# Designing a minibinder against an Actinomycetes GntR family regulator

The target was a GntR family transcriptional regulator from Actinomycetes, possibly a single domain of it.

Target sequence: MTAGLERLDSITESIRGMGREPGMRYKSRTIRPLMPEEAARLGTTADAMALELRRSILADGEVVAYSYDLMPIGVFPEGEDPDVVQDSLFSYLRQERDLHPHHAVARVHAVASDHIGWDVPASQPPLYVLLDQVHYDRDETPLLYSRTYFLEGRYEFTIMRRP

Starting binder sequence: MTEKEKLKMFADMIEDAVMHFNRTEEMKAFLKYLKALVNGENPKLDVKLSKKTIEKLKEYFETFLKKVKYEEKKEEKKKQ

Computed backbone of the complex, before any changes:
Amino acid sequence: MTAGLERLDSITESIRGMGREPGMRYKSRTIRPLMPEEAARLGTTADAMALELRRSILADGEVVAYSYDLMPIGVFPEGEDPDVVQDSLFSYLRQERDLHPHHAVARVHAVASDHIGWDVPASQPPLYVLLDQVHYDRDETPLLYSRTYFLEGRYEFTIMRRP
Amino acid sequence: MTEKEKLKMFADMIEDAVMHFNRTEEMKAFLKYLKALVNGENPKLDVKLSKKTIEKLKEYFETFLKKVKYEEKKEEKKKQ
């Protein structure tokens, strides 16, 4: 499984673009205060609340990533039913909120951890490529902070490098 | 909220911190200690926590208190 790291696509769109059938299973949808690190990434105060989404991302029925996504309450209203968030987060932002992701700033890390994910097969090494990104609209307003942990050996990024 | 529920909530928050932001051996040891307390055990914390780790835990604890306050307000609204 490979994808171009330089492209701004949802994970499901990237999987479909590779000829695989994307899937998604939600683990949880929780409104909570931001952790200090999350508030810093979103450029907001530690008092802010957010909707946290935890999802398994699948390609042809196999888990390829675990995603931990945050929408600040300014993006997701506190009184709205979290279950309205389905499938693609970009689709929710555009169709339900009239919010338009324009670009993202991504940080890439290698992570070794026993604490990431759920229902991880025993044969899977506890190794991940982390894509840590904030998505912005045209005016540099943060819309979404995502930590997506791609399972080693199940998903691969590519970058075209030029001399 | 009960004290057991609060302890569980704090342990879950520390697990999130270890998962995402603070994967030091000190934080992992503290998480293990908290999980044992949640399970009704009588554990010992076998490491000395550095000043840096203690200051970070204070920040997480302040966030935890906000979550407790939020959850208690929700419970009050359901009773009305």

All structures and binding outcomes here were predicted by computer, and none was measured.

## Binder helices 3 and 1

Round 1 tried T63F/K66Y in helix 3, and predicted affinity fell. Binder Thr63 had only grazed the target, whereas Phe63 rested against target Leu34, Pro36 and Ala46. Tyr66, however, gave up the lysine's salt bridge to target Asp47, a loss that may have outweighed the new packing.

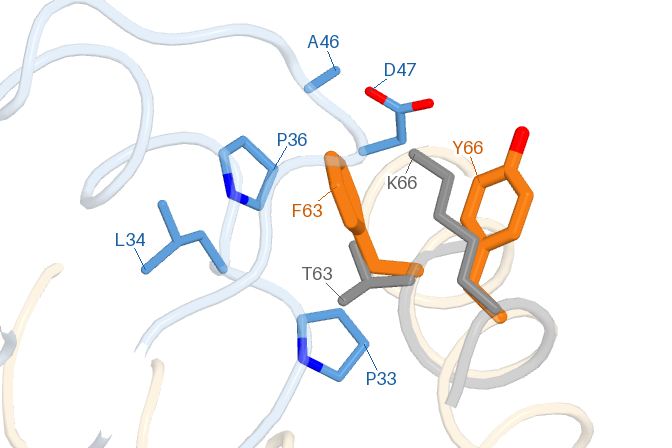
T63F/K66Y near target Pro33, Leu34, Pro36, Ala46 and Asp47, with old side chains gray, new ones orange and target residues blue. Throughout, dashed lines are the polar contacts of just the one model drawn; a bond that most other predictions lack is treated as absent in the text.

In round 2, T63I left predicted affinity essentially unchanged. Ile63 settled against target Pro33, but binder Val18 and Arg23 lost their contacts with target His115 and Val111.

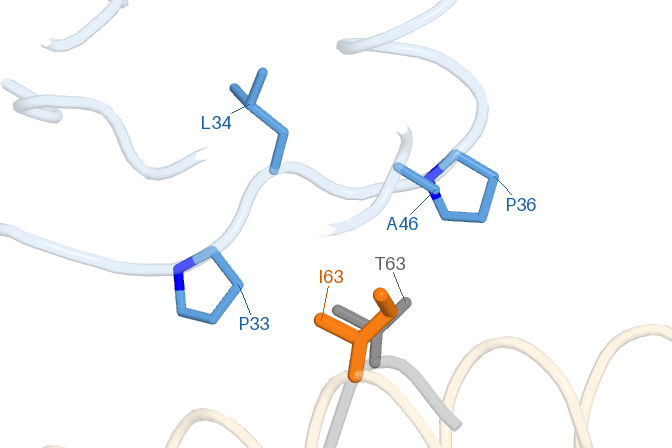
T63I beside target Pro33, Leu34, Pro36 and Ala46.

With H20Y/Y60L in round 3, predicted affinity dropped. Tyr20, in helix 1, kept a backbone hydrogen bond to target Arg147 but lost the histidine's other bonds to Arg147 and Tyr149. Leu60 made no lasting contact, whereas Tyr60 had covered target Met35, Pro36 and Glu37 and hydrogen-bonded to the glutamate. Either loss could have been responsible.

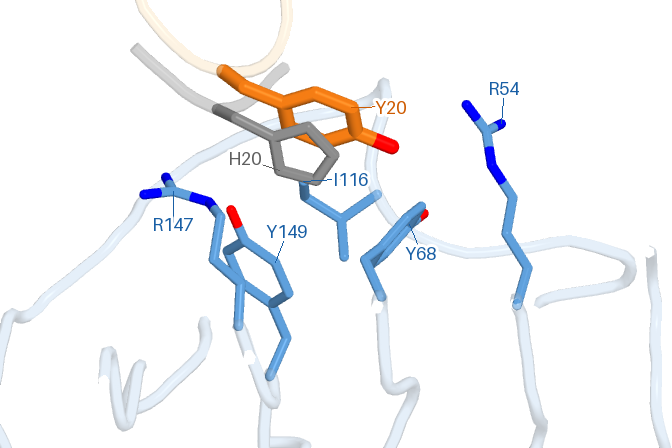
H20Y among target Tyr68, Ile116, Arg147 and Tyr149.

Round 4 combined F21K/T63V, and predicted affinity held about level. Phe21 had touched target Met35, Glu37, Glu38 and Arg147, while Lys21 reached only Glu37. Val63 met target Pro33 and Met35, perhaps compensating. The starting design remained the current lead.

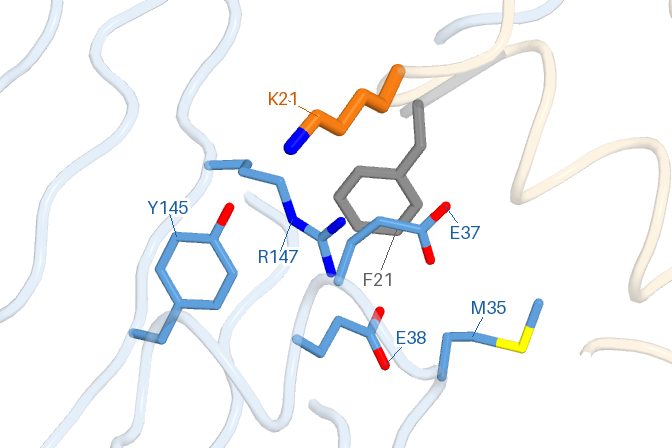
F21K near target Met35, Glu37, Glu38 and Arg147.

## Around target His115 and Arg147

Predicted affinity rose with M19Y/H20Q in round 5. Met19 had lain against target Tyr68, His115 and Ile116; Tyr19 concentrated on His115, adding a hydrogen bond. Gln20 still bonded to target Arg147 but lost Tyr149, and binder Thr63 gained contact with target Met35. The new bond to His115 may have helped, though neither replacement was tested alone. Both were carried into the current lead.

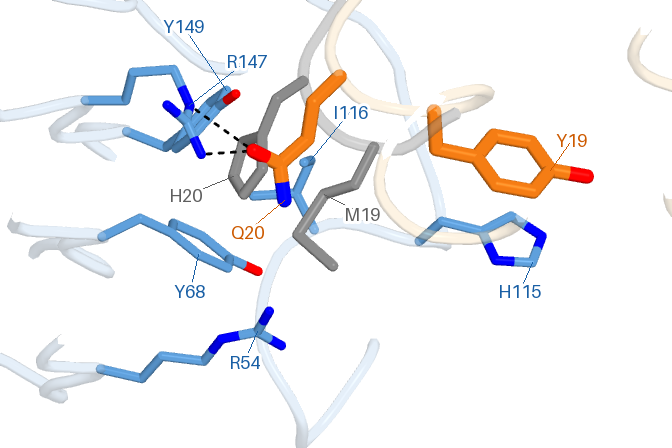
M19Y/H20Q with target Tyr68, His115, Ile116, Arg147 and Tyr149.

Round 6 introduced F21P/K67L, and predicted affinity fell sharply. The binder shifted on the target, with Pro21 meeting target His109 and Leu130 instead of Glu37, Glu38 and Arg147. Leu67 touched target Pro33, as the lysine had. Proline lacks a backbone NH and may have distorted this end of helix 1.

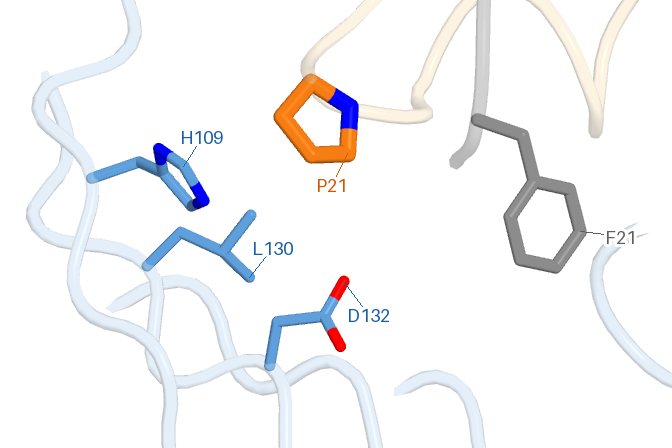
F21P near target His109, Leu130 and Asp132, with the old binder superimposed on the new pose.

F21Y alone, in round 7, raised predicted affinity. The ring stayed against target Glu37, Glu38 and Arg147, and the tyrosine added a hydrogen bond to Glu38. A hydroxyl donor probably suited this acidic patch, and it came at no cost in packing. Tyr21 joined the current lead.

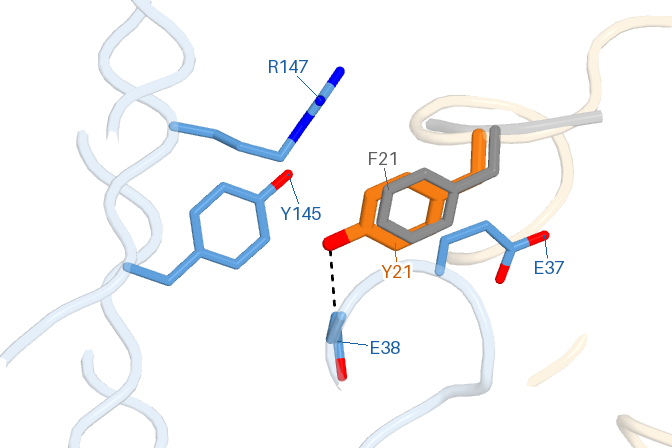
F21Y beside target Glu37, Glu38, Tyr145 and Arg147.

## The target's Pro33 to Pro36 stretch

In round 8, T63H brought a steep fall in predicted affinity. Thr63 had rested on target Met35; His63 also reached Pro33 and Leu34 and hydrogen-bonded to the Leu34 backbone. These richer contacts did not explain the result, although a bulky, polar ring may have been costly to bury there.

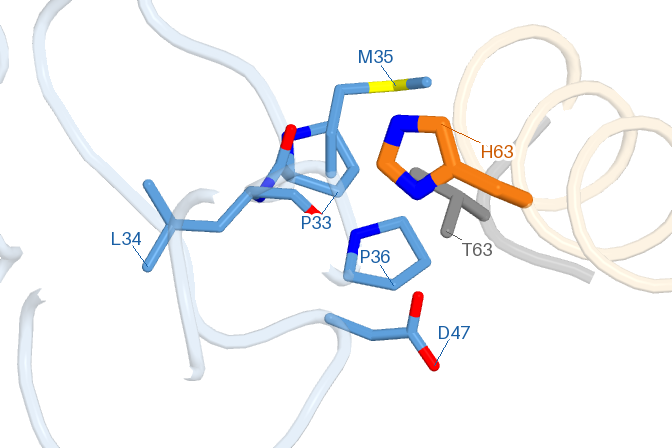
T63H against target Pro33, Leu34, Met35 and Pro36.

Round 9 tested E15L/E59P/T63Y, and predicted affinity plunged. Binder Glu15 and Glu59 had only brushed target His115 and Pro36, while Thr63 had contacted Met35. The variant could not be placed reliably on the target, so its contacts were unknown. A proline within helix 3 and another ring at 63 were both plausible causes.

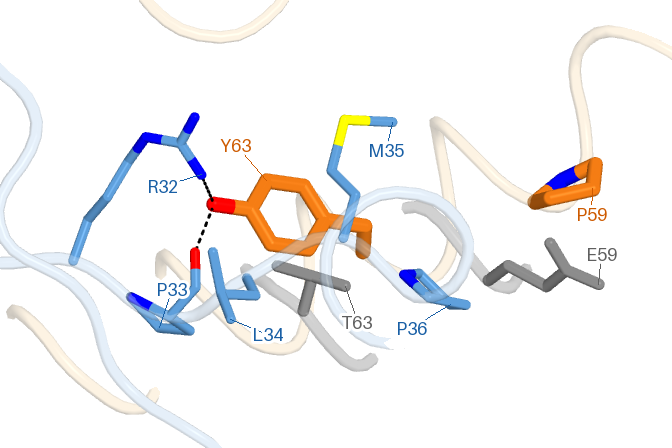
E59P/T63Y near the target stretch from Arg32 to Pro36.

## Helix 1 and the target's Ile31 and Met49 patch

Predicted affinity declined with Q20N/Y33M in round 10. In the current lead, Gln20 touched target Tyr68 and made a backbone hydrogen bond to Arg147. The shorter Asn20 lost Tyr68 but bonded to both Arg147 and Tyr149. Binder position 33, in helix 2, had no stable target contact before or after, so any effect from it was probably indirect. The contacts offered no clear explanation.

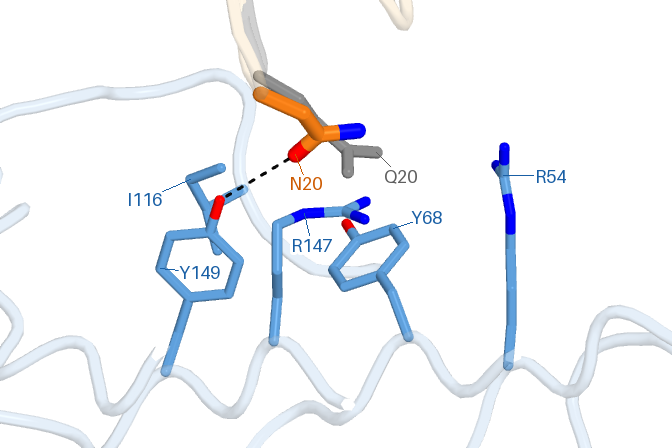
Q20N among target Tyr68, Arg147 and Tyr149.

M13K/Y19H/Y70I, in round 11, lowered predicted affinity greatly. No dependable binding arrangement emerged. The replacements had altered Met13 against target Met35, Tyr19 against target His115, and Tyr70 against target Ile31 and Met49, so the loss could not be assigned to any one site.

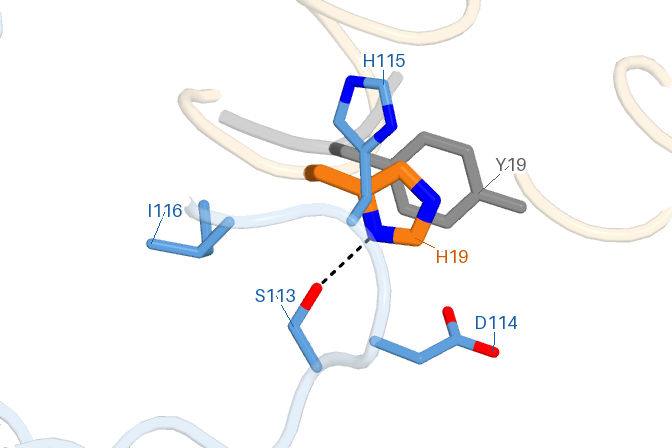
Y19H near target Ser113, Asp114, His115 and Ile116.

Round 12 made E15T/A17T/Y70F, and predicted affinity went down. Thr15 lost the glutamate's faint contact with target His115, Thr17 sat more firmly on target Met35 than alanine had, and Phe70 kept Ile31 and Met49. Contacts alone did not account for the fall. Threonine favors helices less than glutamate or alanine does, so helix 1 may have been destabilized.

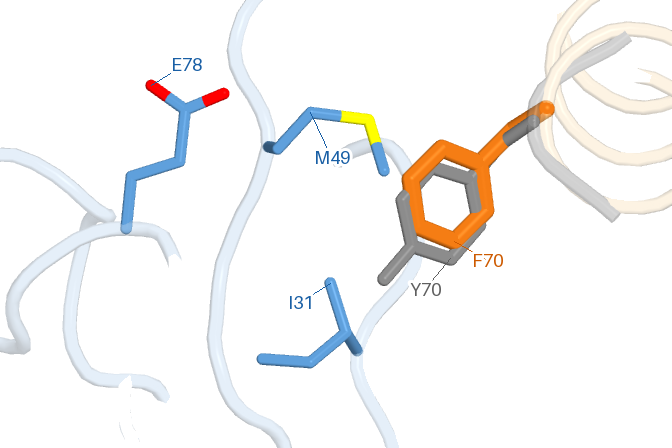
Y70F beside target Ile31, Met49 and Glu78.

With E59Q/Y70E in round 13, predicted affinity fell a long way. Gln59 skimmed target Pro36 much as Glu59 had. Glu70 retained target Met49 but lost Ile31. Exchanging an aromatic ring for a charge on this hydrophobic patch seemed the likelier cause.

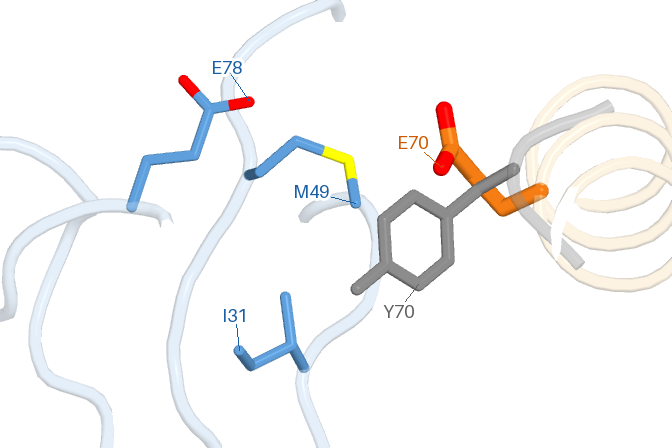
Y70E beside target Ile31, Met49 and Glu78.

## Target Arg32, Pro33 and Met35

Round 14 applied R23M/N39D/K67Y, and predicted affinity climbed. Lys67 had touched target Pro33 in the current lead, whereas Tyr67 lay across both Arg32 and Pro33, and binder Lys66 lost its Pro33 contact. Met23, in a loop, gave up the arginine's hydrogen bond to the target Ala112 backbone. Position 39 had no steady contact in either form.

An aromatic ring suits a proline and an arginine's flat face, and removing positive charge near target Arg32 and Arg147 may also have helped. These effects were not separated, and all three replacements entered the current lead.

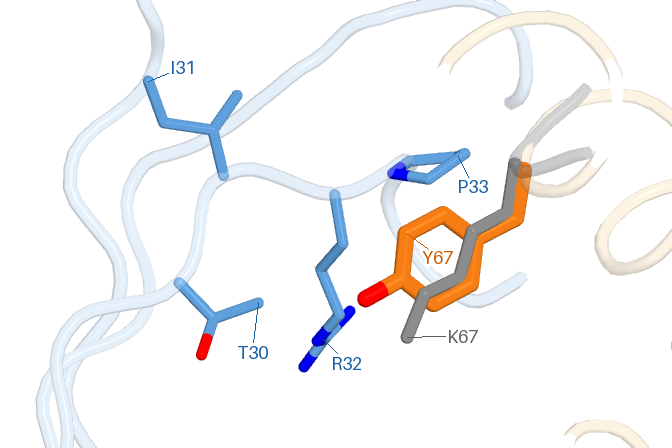
K67Y along target Thr30, Ile31, Arg32 and Pro33.

In round 15, M13S cut predicted affinity severely. Binder Met13 had nestled against target Met35, which the small, polar serine scarcely reached. As the only replacement, it pointed to that hydrophobic contact as an important support.

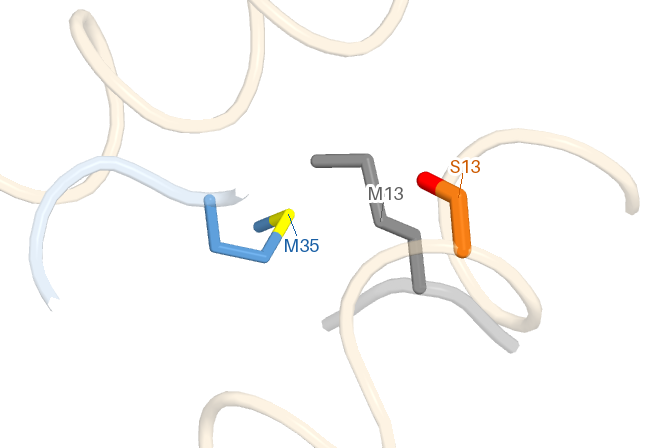
M13S opposite target Met35.

## What the target wants from a binder

The best design came from round 14 and carried M19Y/H20Q/F21Y/R23M/N39D/K67Y. Its interface was modelled with confidence, and its predicted affinity was far above that of the starting binder.

Final binder sequence: MTEKEKLKMFADMIEDAVYQYNMTEEMKAFLKYLKALVDGENPKLDVKLSKKTIEKLKEYFETFLKYVKYEEKKEEKKKQ

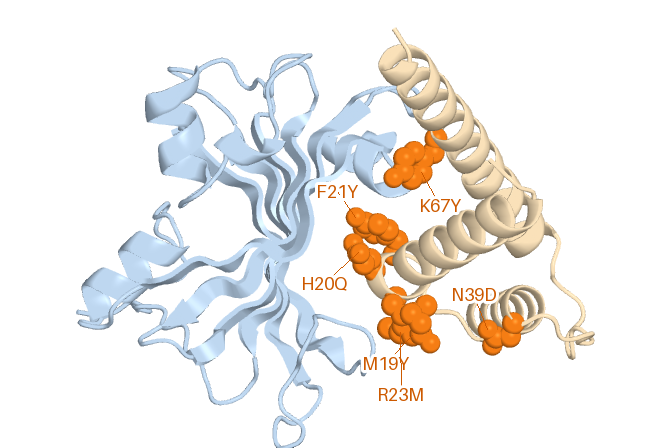
The final complex, with the target pale blue, the binder pale orange and side chains that differed from the start as orange spheres.

On helix 1, the predictions favored a long hydrophobic side chain at 13 against target Met35 and a tyrosine at 21 bonding to target Glu38, each supported by a single replacement. They also favored the pairing of Tyr19, at target His115, with Gln20, at target Arg147. Binder Glu15 bonded to His115 in the final model, and Asp16 formed a salt bridge with target Arg54.

On helix 3, they favored tyrosines at 60, 67 and 70, lying respectively over target Pro36 and Glu37, Arg32 and Pro33, and Ile31 and Met49, although these were only varied alongside other positions. Binder Lys56 and Lys66 supplied salt bridges to target Glu37 and Asp47. Position 63 suited a compact, branched residue such as threonine, with isoleucine tolerated.

The predictions disfavored serine at 13 and histidine at 63. With less certainty, they also argued against other rings at 63, prolines in the contacting helices and a negative charge at 70. Extra contacts did not by themselves ensure higher predicted affinity.